Student: What surface does this minibinder cover on its target, an acyl-CoA thioesterase from Alphaproteobacteria?

The target sequence is MPTPAQTSPRPEIPILEDYAHRVDRDIRFFDLDGVGHVNHAAVARYLEEGRLTYLDGINDPIKADPVFMLAHIAIDYLAQLHWPGTVTVGTRIARFGRSSVHWDQAVFHGGVCAAKARAVMVLADRTREASVPIPDHLRGQLTERGAGPRQQS

The starting binder is SGKFPFDELYDPNNPRMRAMLLAILPLYFELVSGKISEEEFKERLREIMVRFGYTSEELFEKLYEYLVSDARQ

Predicted structure:
């Protein structure tokens, strides 16, 4: 009898505990679209705030050189978000490329994952259009920011 | 913070309340765009709420204060 083939990775439904880095945001009535759902662009803004707070002090979009720039984002909308309410955005780094950071993010509302996202930011010279390699010390700094204050014992 | 005190007065999963919110949305964006004053918004908001059966003065005052504060941001 042949061994069962390893199945492809299952679609992950993120849980809040997967994320050490978290930011809370209140849903505004302004965030609603004309049919009463949270605007999909507002969800993208919540996700962006997660990355910005992760990069605080590292990636000033006006002053940093080199600077991380968003190159890609894919968002899966898994459940509707309702006003009023609060979302929690979880943000972690899944991996580094030579010049890129690959993000894994999720938006939680009432304990339910309402959206999940993958994003790619590229380190680039602000005055040039080309990417630059991420220095090892910066990789270390970014990895440490994704470590929670809690110690696993 | 602007947090709405929904646990005491509002159930976002109630279909009638959701329908009321849908009716309020175009009025809210008229306020945001400056097409109506806060006084005119207050009058029309009350009319919508009554139409959906919501006559609690406490709910009205809290919803009005929240929406105007949110619109001013």
């Amino acid at each position: 009898m042949p061994t069962p083939a390893q199945t492809s990775p299952r679609p992950e439904i993120p849980i809040l505990e997967d994320y050490a880095h978290r930011v809370d945001r209140d849903i505004r009535f302004f965030d609603l679209d004309g049919v009463g759902h949270v605007n999909h662009a507002a969800v993208a803004r919540y996700l962006e705030e997660g990355r910005l707070t992760y990069l605080d002090g590292i990636n000033d979009p006006i002053k940093a050189d080199p600077v991380f720039m968003l190159a890609h984002i894919a968002i899966d909308y898994l459940a509707q978000l309702h006003w009023p309410g609060t979302v929690t955005v979880g943000t972690r780094i899944a991996r580094f490329g030579r010049s890129s950071v690959h993000w894994d993010q999720a938006v939680f509302h009432g304990g339910v994952c309402a959206a999940k996202a993958r994003a790619v930011m590229v380190l680039a010279d602000r005055t040039r259009e080309a990417s630059v390699p991420i220095p090892d010390h910066l990789r270390g700094q970014l990895t440490e920011r994704g470590a929670g204050p809690r110690q696993q014992s | 913070s602007g947090k709405f005190p929904f646990d005491e007065l509002y159930d976002p999963n109630n279909p009638r309340m959701r329908a009321m919110l849908l009716a309020i949305l175009p009025l809210y964006f008229e306020l945001v765009s400056g097409k109506i004053s806060e006084e005119e918004f207050k009058e029309r908001l009350r009319e919508i709420m009554v139409r959906f059966g919501y006559t609690s003065e406490e709910l009205f005052e809290k919803l009005y204060e929240y929406l105007v504060s949110d619109a001013r941001q």

Tutor: A largely aromatic patch: the target's helical Phe29 and Phe30 and loop residues Leu32, Trp83 and Pro84, along with charged Asp26 and Arg28. The structures and binding effects are all computed, so they are plausible estimates rather than measurements. Each step alters the incumbent, the best design so far.

Student: The first step is L22F, I24T and L25R. Binder Leu22 grazes target Val35 and Gly36, while Ile24 and Leu25 rest on target Phe29, Leu25 also reaching target Leu32.

Tutor: This is predicted to weaken binding. No reliable pose emerges, but polar and charged side chains probably cover that greasy surface poorly.

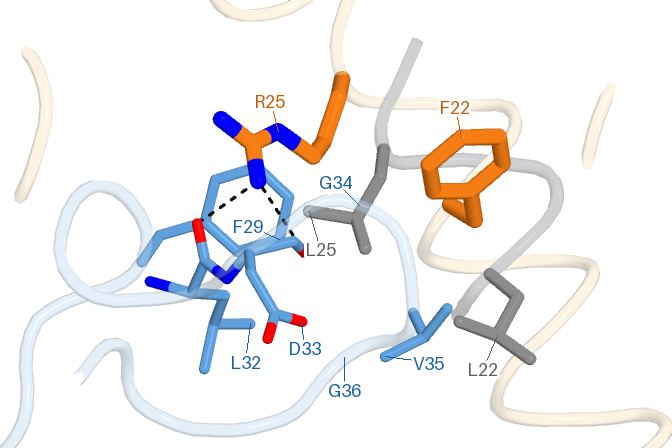
L25R and L22F near target Phe29, Leu32 and Val35, with old side chains gray, new ones orange and target residues blue. In every panel, a dashed line is a polar contact in that particular model; the text counts only contacts that most of the models share.

Student: What about F4M, P12V, Y28W and Q73Y? Binder Phe4 touches target Trp83 and Pro84, Tyr28 meets both target phenylalanines, Gln73 brushes target Arg28, and Pro12 has no steady partner.

Tutor: Weaker binding is predicted, with the binder's placement uncertain. Reshaping the aromatic contacts may spoil their fit.

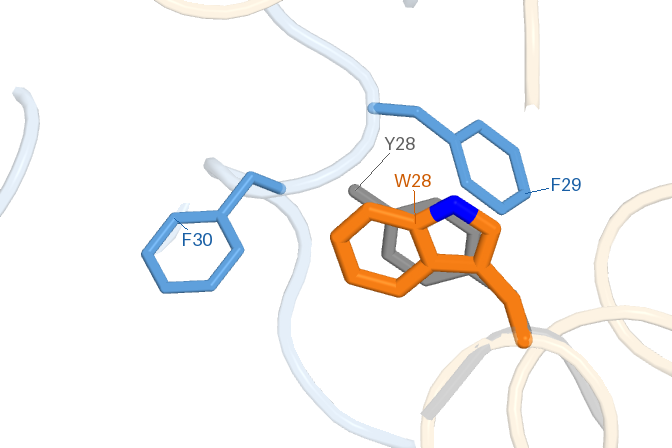
Y28W overlaid on the incumbent's pose, beside target Phe29 and Phe30.

Student: And S1Y, F4I, L67E and Q73D? Besides the Phe4 and Gln73 contacts, binder Ser1 skims target Asp26 and Leu67 lies against target Phe29.

Tutor: These too are predicted to weaken binding. The new contacts are unclear, though burying glutamate against a phenyl ring would plausibly be costly.

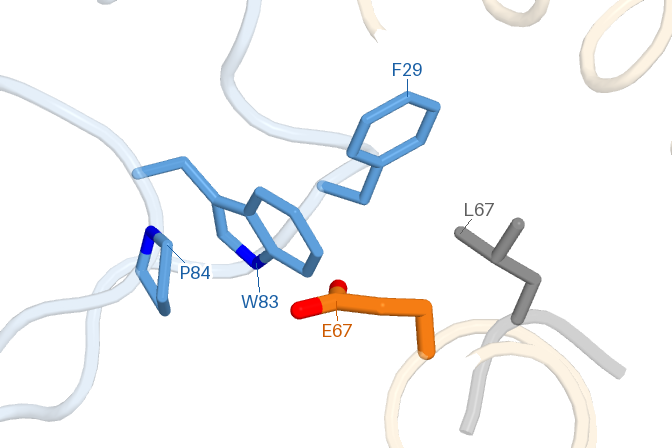
L67E overlaid on the incumbent's pose, with target Phe29, Trp83 and Pro84.

Student: Next come S1G, K3E and Y10H. Binder Ser1 and Lys3 sit by target Asp26, and Tyr10 leans on target Pro84.

Tutor: Binding is expected to weaken. Without a dependable pose, repulsion between the new glutamate and target Asp26 is only a guess.

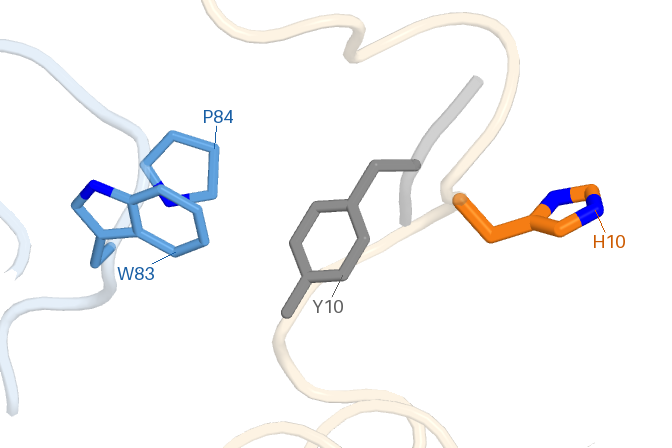
Y10H overlaid on the incumbent's pose, near target Trp83 and Pro84.

Student: How about F4W, Y10I, L21Y and V32K? Binder Phe4, Tyr10 and Leu21 together cover target Trp83 and Pro84, and Val32 touches target Phe30.

Tutor: They are predicted to weaken binding, so the start remains the incumbent. The pose is unresolved; larger rings may crowd target Trp83, and lysine may suit target Phe30 poorly.

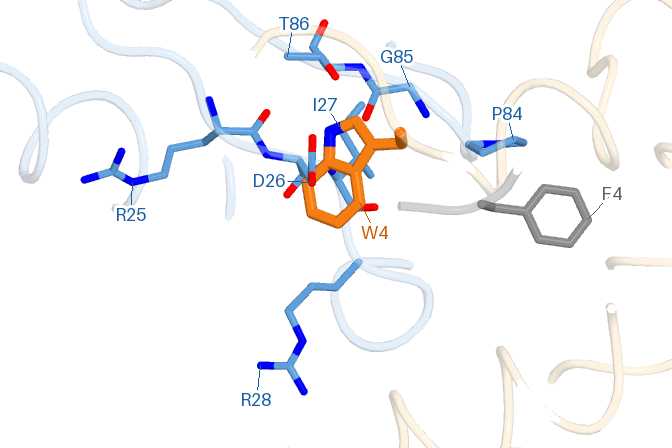
F4W overlaid on the incumbent's pose, near target Asp26, Arg28 and Pro84.

Student: Then F6Y, L21V and L25I? Binder Phe6, in a loop, meets target Pro84. On the first helix, Leu21 meets target Trp83, and Leu25 target Phe29 and Leu32.

Tutor: This step is predicted to strengthen binding greatly and becomes the incumbent. Those contacts persist, while Tyr6 adds target Gly85 and Val21 adds target Phe29. Beta-branched side chains may seat the helix more snugly, but no substitution can be credited alone.

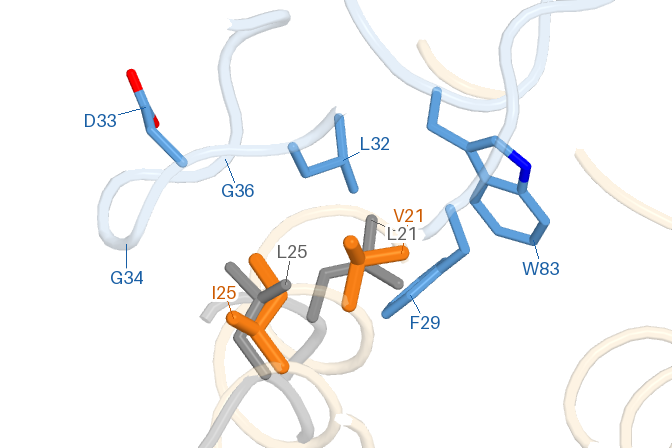
L25I and L21V with target Phe29, Leu32 and Trp83.

Student: What of L22T, Y28F and L63F? Binder Leu22 now rests on target Val35, Tyr28 on both target phenylalanines, and Leu63 just reaches target Trp83.

Tutor: Predicted binding is essentially unchanged, and the incumbent stays. Phe28 keeps the ring contacts, Phe63 settles against target Trp83 and Thr22 loosens its hold, so gains and losses might cancel.

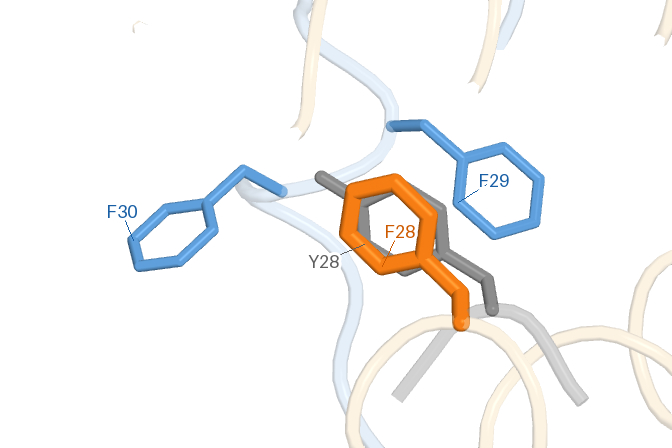
Y28F beside target Phe29 and Phe30.

Student: Suppose L22T comes with G2S and D7K? Binder Leu22 touches target Val35, while loop residues Gly2 and Asp7 make no lasting contact.

Tutor: That is predicted to strengthen binding, and all three carry forward. Thr22 only skims target Gly34 through Gly36 and the others remain unengaged, so the contacts don't explain the gain.

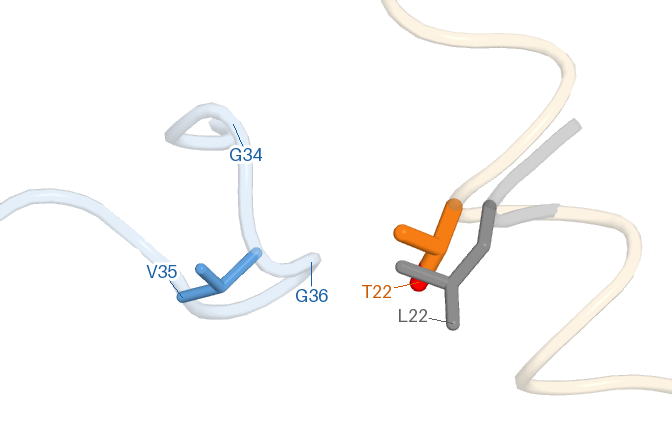
L22T beside target Gly34, Val35 and Gly36.

Student: Now I25S, Y28F and D70Q. Binder Ile25 covers target Phe29 and Leu32, and Tyr28 both phenylalanines. Asp70, on the third helix, forms a salt bridge with target Arg28 and hydrogen-bonds to the backbone of target Phe29 and Phe30.

Tutor: Binding is predicted to weaken sharply. Phe28 keeps its partners, but Ser25 trades nonpolar packing for a backbone hydrogen bond at target Asp33. Gln70 loses the salt bridge and the bond to target Phe30. Both lost packing and lost charge could matter.

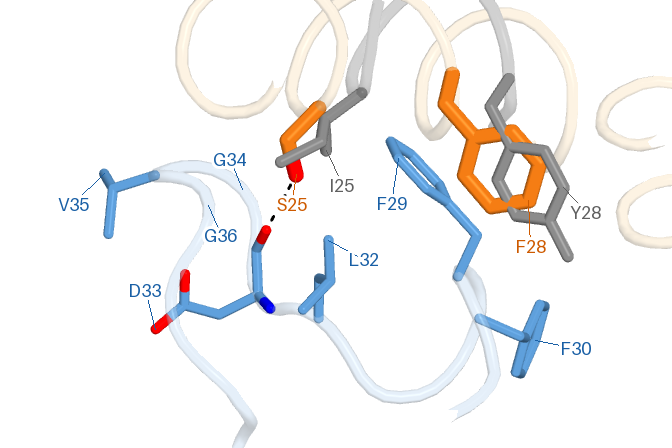
I25S and Y28F with target Phe29, Phe30, Leu32 and Asp33.

Student: And Y6F, M17Y, Y28F and Q73E? Binder Tyr6 touches target Pro84 and Gly85, Tyr28 the same phenylalanines, Gln73 target Arg28, and Met17 nothing consistently.

Tutor: The combination is predicted to weaken binding. Tyr17 hydrogen-bonds to target Trp83's backbone and Glu73 pairs with target Arg28. However, Phe6 disengages and binder Tyr66 loses its bond to target Phe29's backbone, perhaps outweighing those additions.

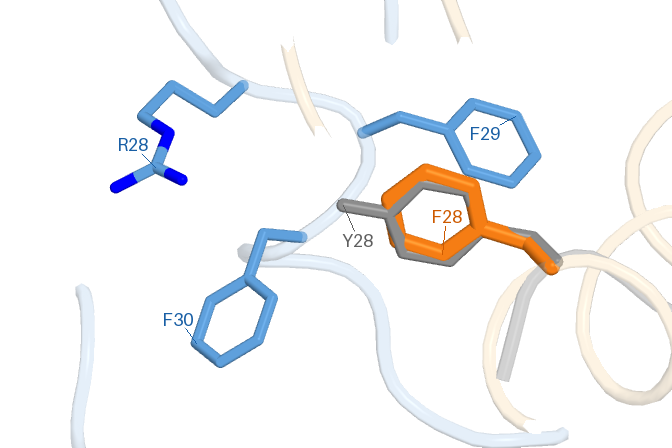
Y28F with target Arg28, Phe29 and Phe30.

Student: What follows from R18Q, I24T and D70A? Binder Arg18 lies against target His82, Ile24 against target Phe29, and Asp70 holds target Arg28 and the adjoining backbone.

Tutor: Much weaker predicted binding. Gln18 and Thr24 retain their partners, whereas Ala70 has no steady contact, making the missing carboxylate the likeliest cause.

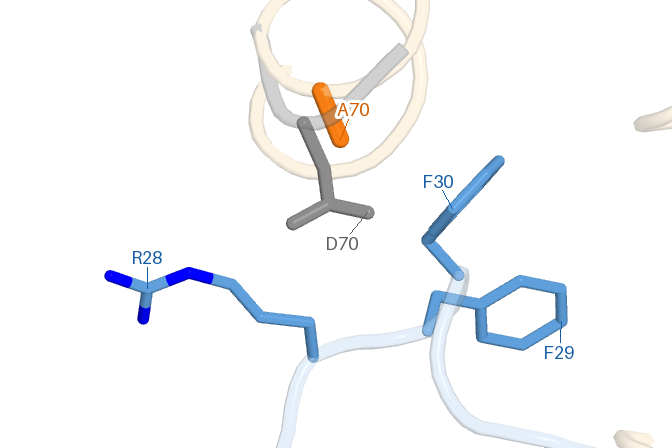
D70A with target Arg28, Phe29 and Phe30.

Student: Take K3R, F4L, T22S and F29G. Binder Lys3 forms a salt bridge with target Asp26, Phe4 covers target Trp83 and Pro84, and Thr22 skims the target's Val35 loop. The binder's own Phe29 meets target Phe30.

Tutor: They are predicted to weaken binding. Arg3 and Gly29 lose contact, Leu4 keeps only target Trp83, and Ser22 grazes target Val35. Reduced coverage and the broken charge pair may both contribute.

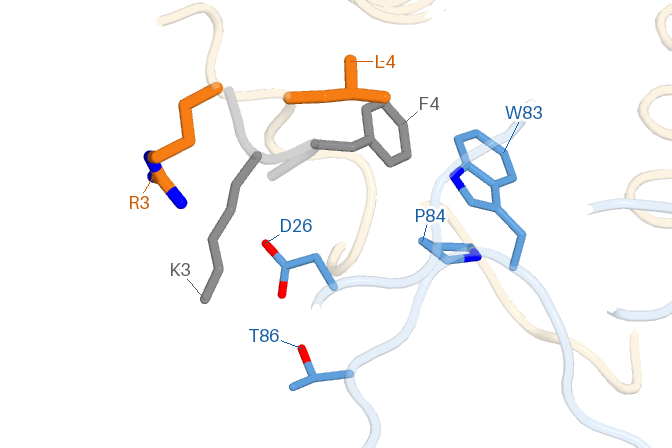
F4L and K3R with target Asp26, Trp83 and Pro84.

Student: What about T22V, S33D, E38P and Y64F? Binder Thr22 skims that same loop, while helical Ser33, Glu38 and Tyr64 lack stable target contacts.

Tutor: These are predicted to strengthen binding, giving a new incumbent. Val22 still only skims and the others stay unengaged. Binder Ile25 gains target Gly34 while Gln73 eases off target Arg28, which offers no clear explanation.

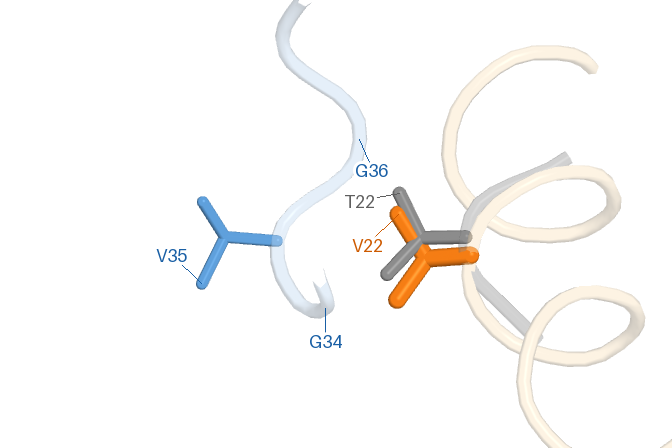
T22V beside target Gly34, Val35 and Gly36.

Student: Then I24E, L67E and D70S? Binder Ile24 and Leu67 flank target Phe29, and Asp70 pairs with target Arg28.

Tutor: Binding is expected to weaken severely, and no trustworthy pose results. Putting charges against a nonpolar ring while removing the arginine's partner probably undermines both kinds of contact.

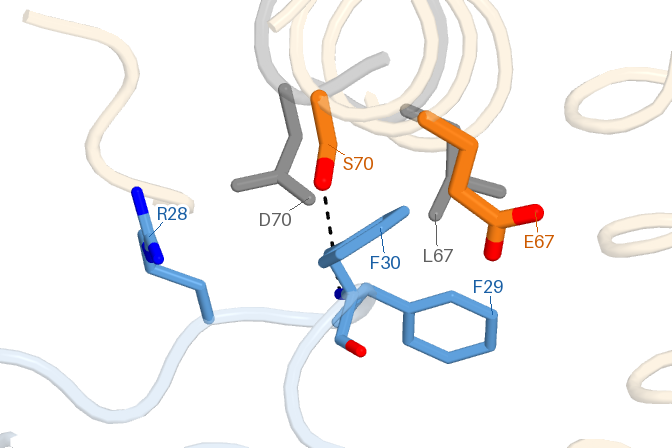
D70S and L67E with target Arg28, Phe29 and Phe30.

Student: And R18M, V32A and L67S? The old binder residues touch target His82, Phe30 and Phe29, respectively.

Tutor: This is predicted to weaken binding greatly. The placement is uncertain, but alanine and serine may be too small to cover the target's phenylalanines.

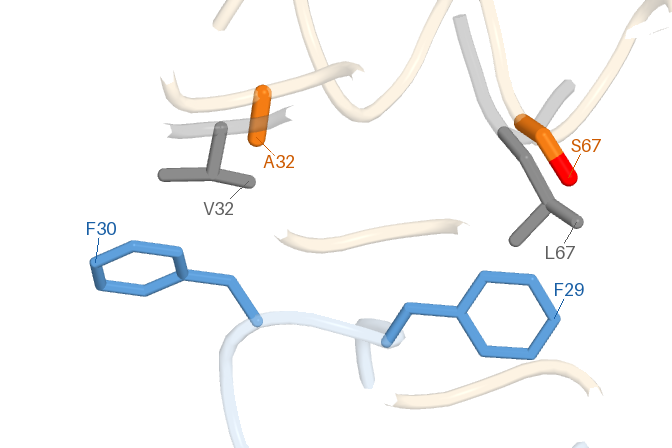
L67S and V32A with target Phe29 and Phe30.

Student: Consider F4N, L63I and Y66K. All three old binder residues contact target Trp83, and Tyr66 hydrogen-bonds to it and to target Phe29's backbone.

Tutor: Far weaker binding is predicted. The binder shifts, Asn4 disengages, and the salt bridges to target Asp26 and Arg28 break. Ile63 and Lys66 still touch target Trp83, but Lys66 bonds to target Ile27's backbone instead. The original rings may help orient the binder.

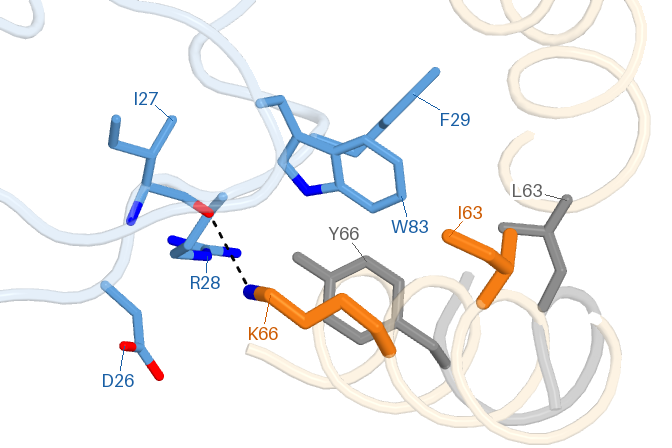
Y66K and L63I with target Ile27, Phe29 and Trp83.

Student: How do Y6F, V21G, Y66I and D70F fare? Binder Tyr6 touches target Pro84, Val21 and Tyr66 engage target Phe29 and Trp83, and Asp70 holds target Arg28.

Tutor: They are predicted to weaken binding drastically, leaving no reliable pose. The third helix loses hydrogen-bonding side chains, and glycine may both leave a cavity and loosen the first helix.

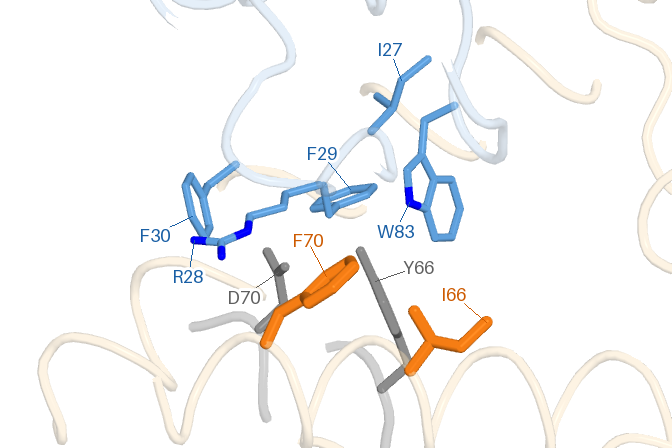
D70F and Y66I with target Arg28, Phe29, Phe30 and Trp83.

Student: What if Y66I accompanies R18H and Q73D? Binder Tyr66 bridges target Phe29 and Trp83, Arg18 meets target His82, and Gln73 brushes target Arg28.

Tutor: Predicted binding weakens steeply. Ile66 hardly reaches target Trp83, His18 moves to target Gly36, Asp73 stays peripheral, and binder Lys3 loses its salt bridge. Isoleucine's inability to replace tyrosine's hydrogen bonds may be responsible.

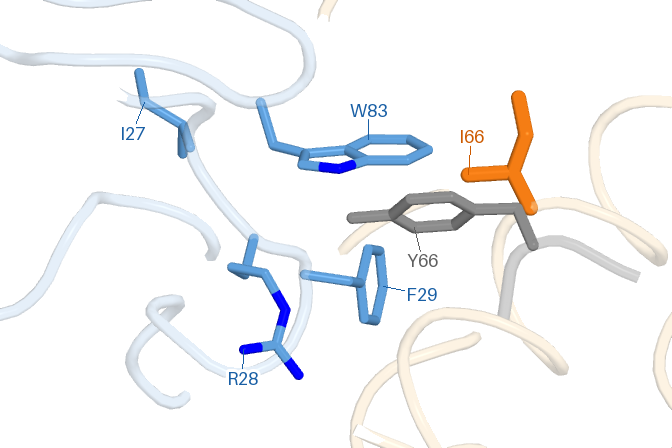
Y66I with target Ile27, Arg28, Phe29 and Trp83.

Student: And Y66I with R18L and F29W? Binder Tyr66 and Arg18 have those same partners, and binder Phe29 rests on target Phe30.

Tutor: This also is predicted to weaken binding greatly. Trp29 keeps target Phe30, but binder Val32 loses it, Leu18 and Ile66 make only glancing contact, and the Lys3 salt bridge breaks. Every Tyr66 replacement fares badly, suggesting it matters, though none is isolated.

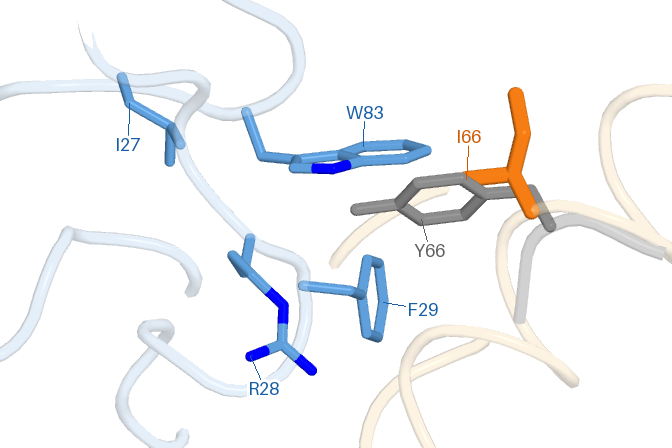
Y66I near target Phe29 and Trp83.

Student: Which design comes out best overall?

Tutor: The one carrying G2S, F6Y, D7K, L21V, L22V, L25I, S33D, E38P and Y64F. Its interface is confidently modelled, and it is predicted to bind far more strongly than the start.

Its sequence is SSKFPYKELYDPNNPRMRAMVVAIIPLYFELVDGKISPEEFKERLREIMVRFGYTSEELFEKLFEYLVSDARQ

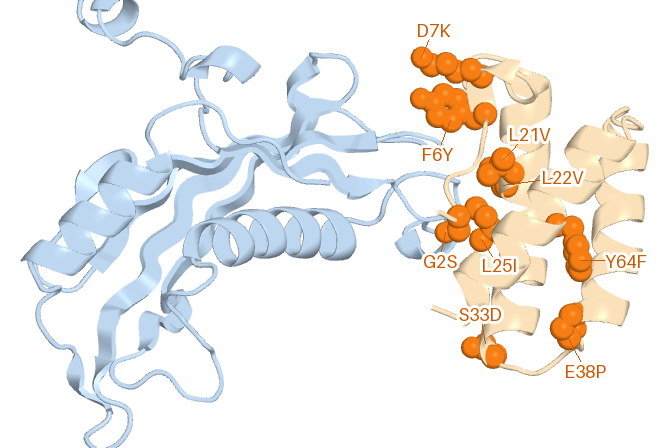
The final complex, with the target pale blue, the binder pale orange and side chains that differ from the start as orange spheres.

Student: So what does this target want from a binder?

Tutor: The predictions favor nonpolar cover for target Phe29, Phe30 and Leu32, supplied by the binder's aliphatic Val21, Ile24, Ile25, Val32 and Leu67 and aromatic Tyr28 and Phe29. Around target Trp83 and Pro84, they favor binder rings at 4, 6 and 10, supported by Leu63.

They also favor well-placed polar groups: binder Tyr66 bonding to target Trp83 and Phe29's backbone, Asp70 holding target Arg28 and the neighboring backbone, and Lys3 pairing with target Asp26. Since substitutions come in groups, these individual preferences are inferences. They argue against charged or very small side chains facing the target's phenylalanines, and especially against giving up binder Tyr66 or Asp70.